Single edits at a nanobody interface with the sulfur carrier protein ThiS

The target was ThiS from the Bacteroidota/Chlorobiota group, a small sulfur carrier protein of thiamine biosynthesis. The site consisted of largely aliphatic strand residues, bordered by loops and a helix bearing polar and charged side chains.

Target sequence: MKVRVNSEKYELNDGDRVIALLKRLDLEGKKGFAVAVNAEVVPRSRWSDFLLHEEDEIIIISAAQGG

Starting nanobody (VHH, 119 residues): QVKLQESGGGLVQPGGSLRLSCASSVPLSSISVWGWYRQAPGKQRELVAGIFFNGITYYADSVKGRFTISRDDAKNTVFLQMNSLTTEDTAVYYCNAQAVYGDDVETYWGQGTQVTVSS

Folding the sequences together gives this model.
């Protein structure tokens, strides 16, 4: 399946969840950011069970980095 | 605390247009994602549109091409322009703000504004 992360396309496996994407981006276990899927912020506690779908729009939001 | 106040709802005929406003008590730039949600009677609340701090927008498939989310930072206001309305768009529309603090997210809701599309 294809998704977009900060406007760039990524190919994932069908049934992948947010945590799988973050592992590919080397962001698993890091702090100071949030993930939004289709304009809804997904809390860290839901990353392991939140399903991604074809053409989902994912935005990585850097907390505290703006200031 | 963030206070959100929606306005611009009302009664409109099918095919008509409305523009919703959401006045914010904080600068729009202090919020990561601004959104409009709606809830029709007997249904679950659903996301309609969102706009991120970096200008990227998102729309539900049911409103693409008809609705436009926008923001005016000088007025601390988020807008939803709704065109080509149908009776299926009848709902209470809520403004939503999602602020990211470290690993946490705080979510704020307005009280809602009624939109009724009827002949």

Residues were numbered sequentially along each chain, without an antibody numbering scheme. All structures and effects on binding reported here came from computation, not experiment. In the starting model, the binder's three complementarity-determining regions (CDRs) and nearby framework covered target Ala34, Ala36, Ile59 and Ile61 in the strands, the loop from Asn38 to Val41, and helical Arg44. Each mutant carried one edit to the best design so far.

The G102A mutant was evaluated first, and the edit was predicted to be inconsequential. Binder Gly102, in CDR3, only grazed target Phe33, and alanine made no persistent contact. The added methyl group apparently had little to engage at this edge of the interface, and glycine was retained.

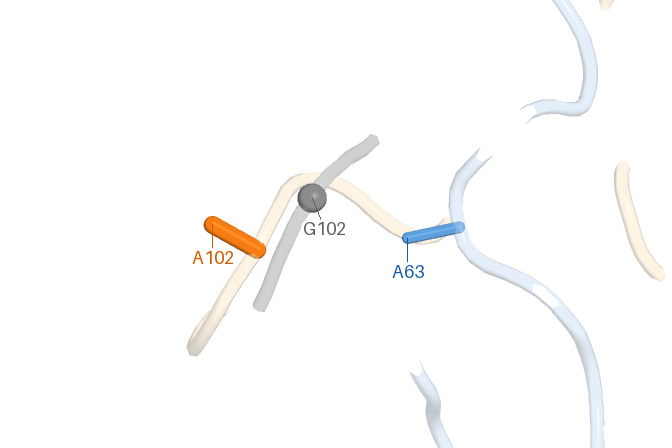
G102A is shown near target Ala63, with the old residue in gray, the new side chain in orange and the target in blue. The close-ups each come from a single predicted structure, whose polar contacts are dashed; a bond that most other predictions lack is treated as absent in the text.

Relative to the best design so far, Q98R was predicted to bind worse. Binder Gln98, in CDR3, hydrogen-bonded to the backbone of target Ala39 and Val41 and rested against Val41, whereas the mutant could not be placed reliably on the target. An amide both donates and accepts hydrogen bonds, a pattern that the longer, charged arginine probably could not reproduce. Glutamine was kept.

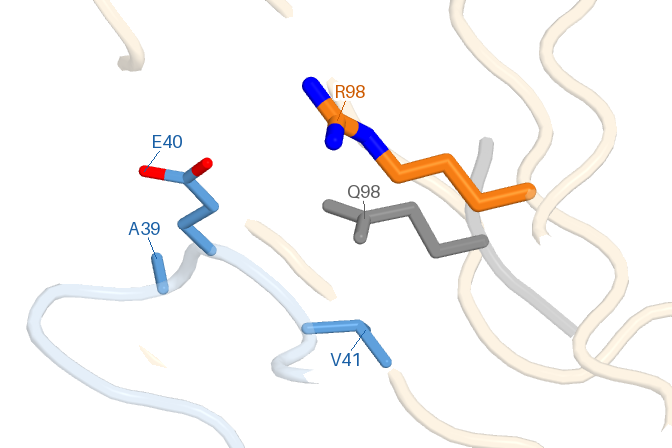
Q98R is shown with target Ala39, Glu40 and Val41.

The F53Y mutant was classed as affinity-enhancing in the model. Binder Phe53, in CDR2, lay against target Ile61; tyrosine preserved that contact and also reached target Gln65. A ring with a polar tip plausibly suited this boundary between a hydrophobic strand and a polar loop. The edit was carried forward.

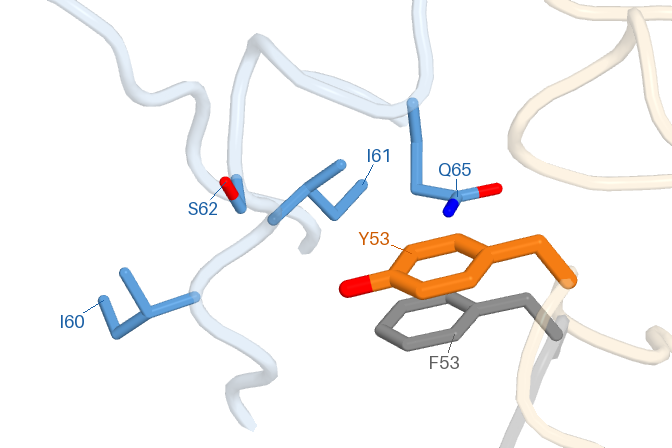
F53Y is shown with target Ile60, Ile61, Ser62 and Gln65.

For G50I, the computed verdict was strongly detrimental. Binder Gly50, in CDR2, made only glancing contact with target Ala39, and with isoleucine no dependable binding arrangement emerged. The absence of a side chain may have left room for the target loop or for neighboring binder residues, so the edit probably caused crowding. It was discarded.

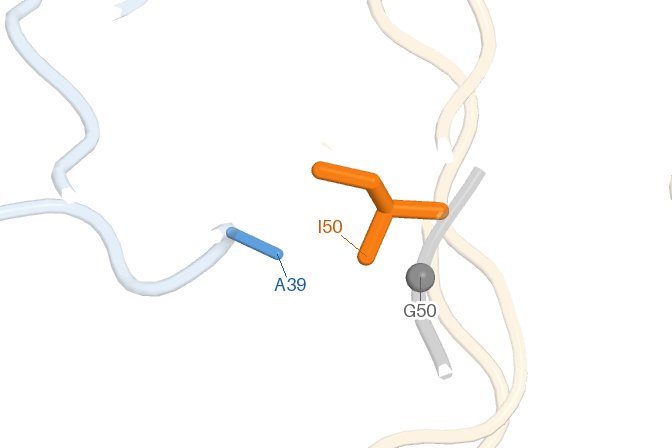
G50I is shown beside target Ala39.

Compared with the best design so far, F52L was expected to bind less well. Binder Phe52, in CDR2, spanned target Ala36, Ala39, Ile59 and Ile61. Leucine reached only Ala39 and Ile59, and binder Tyr58 lost its contact with target Glu57. The smaller side chain appeared to cover too little of this hydrophobic surface and was not adopted.

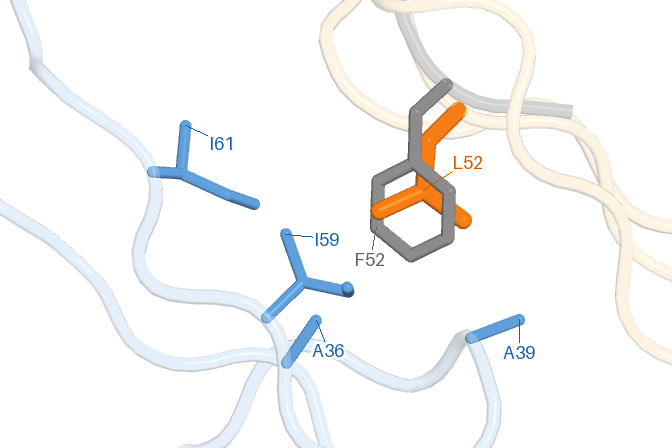
F52L is shown with target Ala36, Ala39, Ile59 and Ile61.

The F52I mutant was predicted to be affinity-lowering. Like leucine, isoleucine kept target Ala39 and Ile59 but gave up Ala36 and Ile61, and binder Tyr58 again parted from target Glu57. Together, the two mutants suggested that hydrophobicity alone could not replace the breadth of the aromatic ring. Phenylalanine stayed.

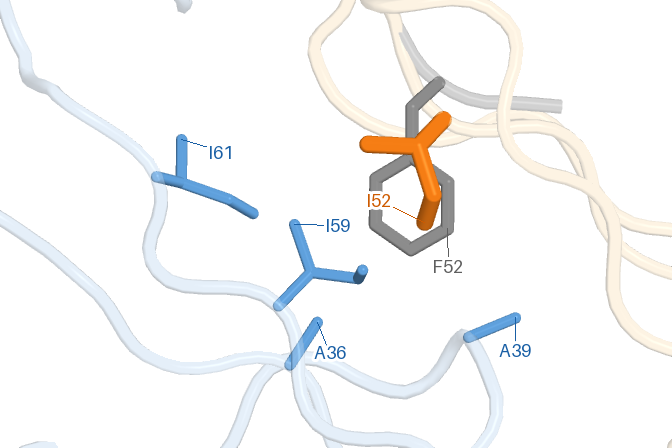
F52I is shown with target Ala36, Ala39, Ile59 and Ile61.

The calculation judged Q98M highly detrimental. Where binder Gln98 had bonded to the backbone of target Ala39 and Val41, methionine left the complex without a well-defined orientation. Methionine is close to glutamine in size but lacks its amide, so this result and that of Q98R pointed to the hydrogen bonds as the likely requirement. The edit was dropped.

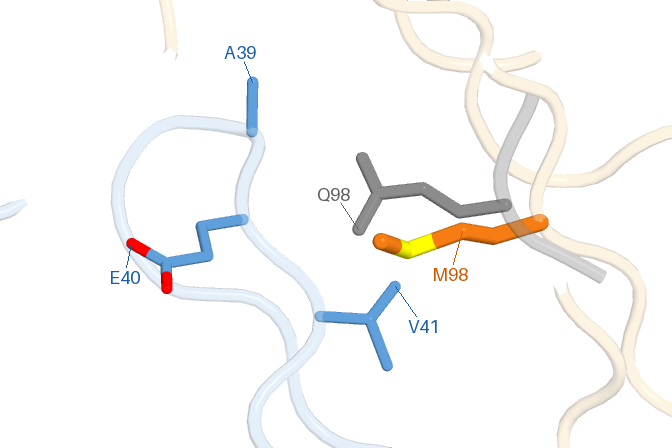
Q98M is shown with target Ala39, Glu40 and Val41.

Against the best design so far, Y58N had weaker predicted binding. Binder Tyr58, in CDR2, lay along target Asn38, Ala39 and Glu57, of which asparagine touched only Asn38. Binder Val105 also lost contact with target Pro43. Asparagine was probably too short to bridge the target loop and the adjacent strand, and tyrosine remained in place.

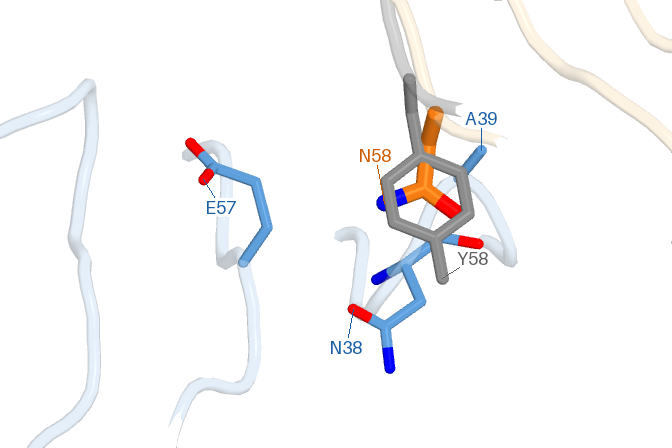
Y58N is shown with target Asn38, Ala39 and Glu57.

The S32R mutant was modelled as affinity-enhancing. At binder position 32, in CDR1, both serine and arginine contacted target Ile61, while binder Tyr53 lost its contact with target Gln65. The longer side chain may have buried more surface, but the contacts did not explain the gain. The edit was carried forward alongside F53Y.

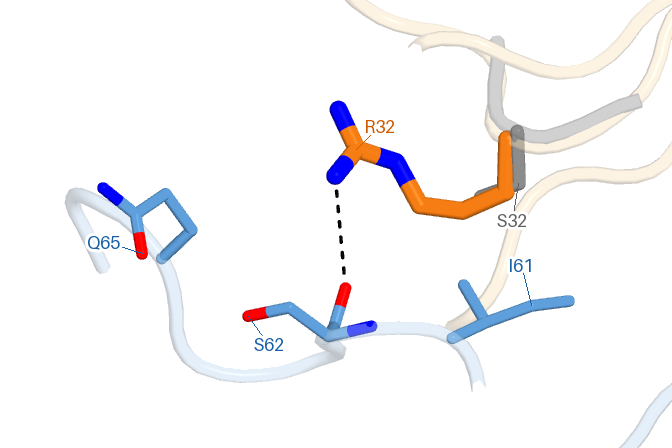
S32R is shown with target Ile61, Ser62 and Gln65.

The predicted effect of V33P was severely detrimental. Binder Val33, in CDR1, sat against target Ala39, and the proline mutant yielded no trustworthy placement. Proline restricts the backbone and removes its amide hydrogen, which may have distorted this part of the binder. Valine was retained.

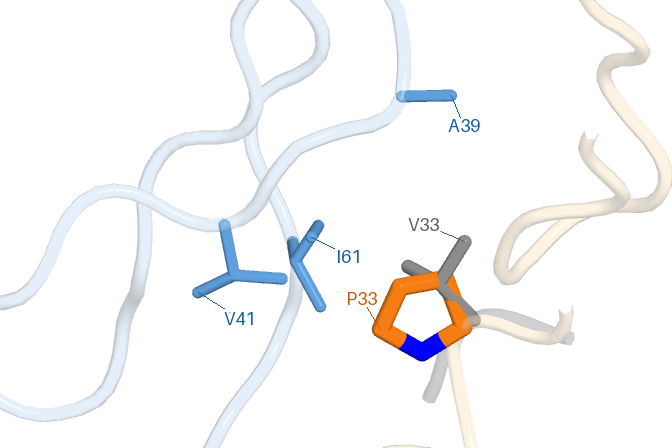
V33P is shown laid onto the earlier design's pose, with target Ala39, Val41 and Ile61.

Relative to the best design so far, R32K was expected to bind about equally well. Lysine preserved the contact of binder Arg32 with target Ile61 and added a hydrogen bond to the backbone of target Ser62, without a clear net benefit. The two long, positively charged side chains seemed interchangeable here, and the edit was not taken up.

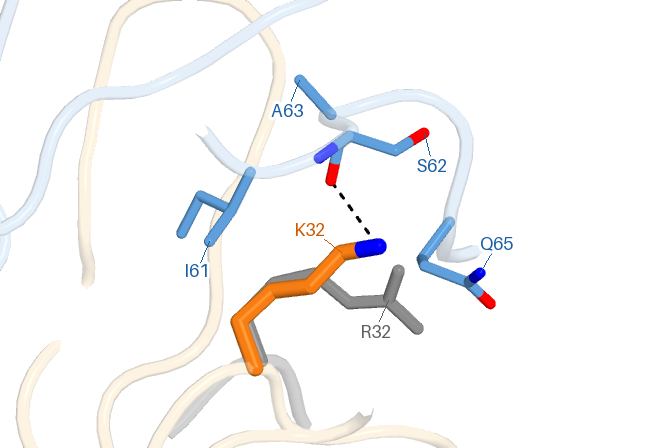
R32K is shown with target Ile61, Ser62, Ala63 and Gln65.

The Y58H mutant was computed to be affinity-enhancing. Histidine maintained the contacts of binder Tyr58 with target Asn38, Ala39 and Glu57, and gained a hydrogen bond to Glu57. Its ring apparently supplied the coverage that asparagine had lacked while positioning a donor for the carboxylate. The edit joined S32R and F53Y.

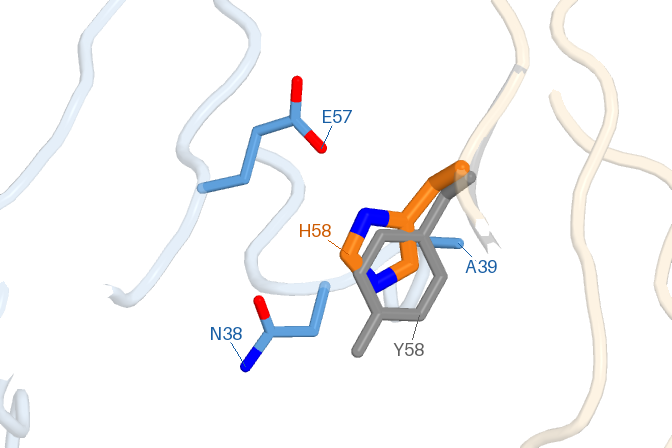
Y58H is shown with target Asn38, Ala39 and Glu57.

For Y53L, the modelled verdict was strongly detrimental. In the best design so far, binder Tyr53 leaned on target Ile61 and now hydrogen-bonded to both the backbone and side chain of target Ser62. Leucine held no stable contact, probably because it lacked both the ring's reach and the hydroxyl. Elsewhere, binder Arg32 replaced binder Val100 against target Ala63, and binder Val33 met target Val41. These shifts did not compensate, and the edit was rejected.

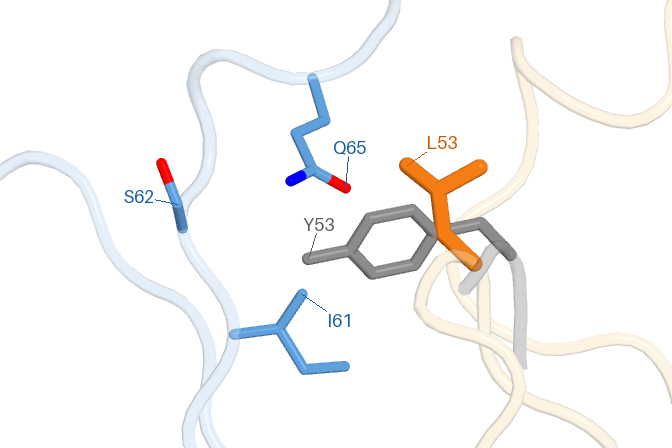
Y53L is shown with target Ile61, Ser62 and Gln65.

Compared with the best design so far, V100N was predicted to bind far worse. Binder Val100, in CDR3, nestled among target Ala34, Val41 and Ala63, whereas asparagine merely brushed Ala34 and Ala63. Binder Asp103 also lost its main-chain hydrogen bond with target Arg44, although binder Arg32 gained contact with target Ala63. A polar amide seemed poorly matched to this nonpolar patch, and valine stayed.

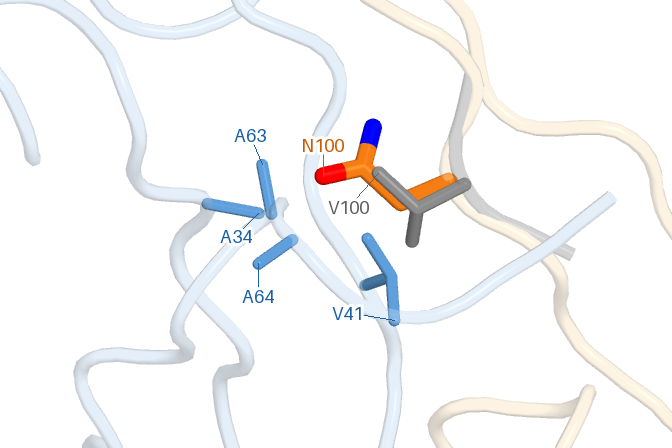
V100N is shown with target Ala34, Val41, Ala63 and Ala64.

The V100S mutant was classed as sharply affinity-lowering in the model. Serine only skimmed target Ala34 and Val41, and binder Arg32 again picked up target Ala63. This time binder Asp103 kept its main-chain bond, which suggested that lost hydrophobic contact was the cause common to both polar replacements. The edit was discarded.

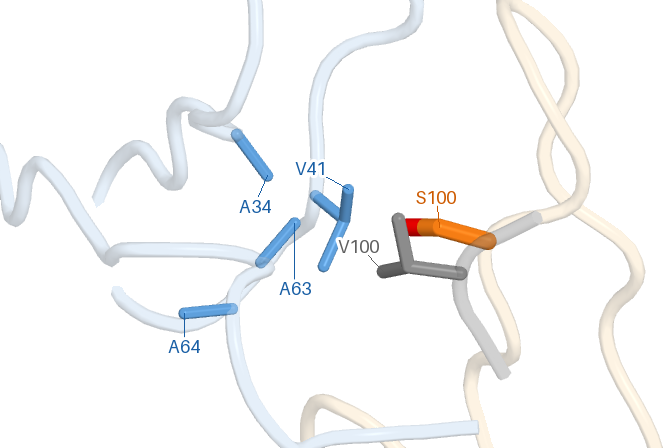
V100S is shown with target Ala34, Val41, Ala63 and Ala64.

The calculation judged D103E inconsequential. Binder Asp103, in CDR3, lay against target Arg44 and shared a main-chain hydrogen bond with it. Glutamate kept these interactions and added a salt bridge to Arg44 and a contact with target Trp47, while binder Val100 lost target Ala63. The changes may have offset one another, and surface salt bridges often contribute little because water competes for the charges. Aspartate was kept.

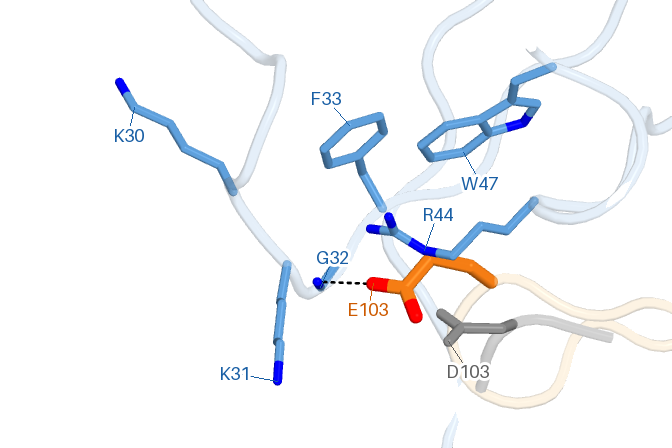
D103E is shown with target Lys30, Lys31, Gly32, Phe33, Arg44 and Trp47.

Relative to the best design so far, R32Y was predicted to bind better. By this stage binder Arg32 touched target Ile61 and Ala64 and hydrogen-bonded to Ser62. Tyrosine instead settled against target Ala34, Val41, Ile61 and Ala63 and hydrogen-bonded to the backbone of Ala34 and Ile61. Binder Val33 lost target Ala39, and binder Val100 lost target Ala63, but the ring's fit to the aliphatic patch and the backbone bonds apparently outweighed those losses. The edit was adopted.

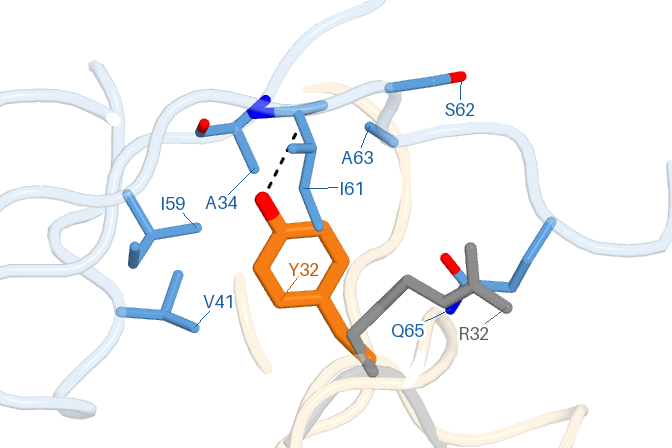
R32Y is shown with target Ala34, Val41, Ile59, Ile61, Ser62, Ala63 and Gln65.

This mutant was the best design overall and differed from the start by S32Y, F53Y and Y58H. Its predicted binding was far better than that of the starting nanobody, and its interface was modelled with confidence.

Final sequence: QVKLQESGGGLVQPGGSLRLSCASSVPLSSIYVWGWYRQAPGKQRELVAGIFYNGITHYADSVKGRFTISRDDAKNTVFLQMNSLTTEDTAVYYCNAQAVYGDDVETYWGQGTQVTVSS

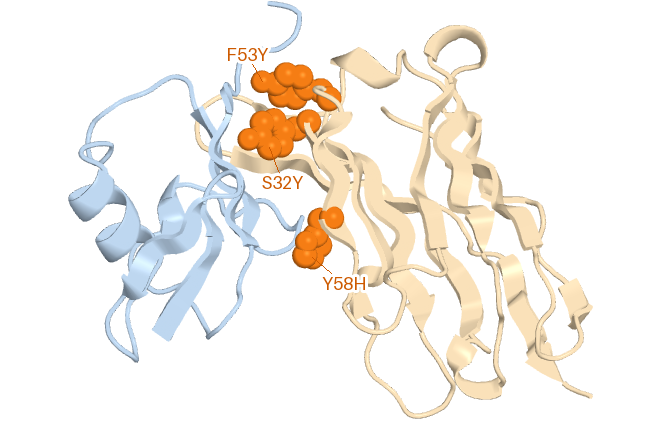
The whole final complex is shown with the target in pale blue, the binder in pale orange and the side chains that differ from the start as orange spheres.

Taken together, the predictions favored a binder that covered the aliphatic surface of ThiS with rings and hydrogen-bonded to its exposed backbone. At binder position 32 they preferred tyrosine, set against target Ala34, Val41, Ile61 and Ala63, over serine or a long cation. Position 52 was best served by phenylalanine across target Ala36, Ala39, Ile59 and Ile61, position 53 by tyrosine linking target Ile61 and Ser62, and position 58 by histidine bonded to target Glu57. In CDR3, they favored the amide of Gln98 against the target loop backbone and nonpolar Val100 against target Ala34 and Val41. Binder Leu47, Ile56 and Val105 added hydrophobic contacts but were not varied, while position 103 accepted either acidic residue beside target Arg44 and position 102 tolerated alanine.

The predictions disfavored replacing the binder's rings at positions 52 and 53 with aliphatic side chains, shortening position 58 to asparagine, making position 100 polar, or exchanging the amide at position 98 for arginine or methionine. They also argued against bulk at binder Gly50 and proline at position 33, although the original residues there made little direct contact with the target.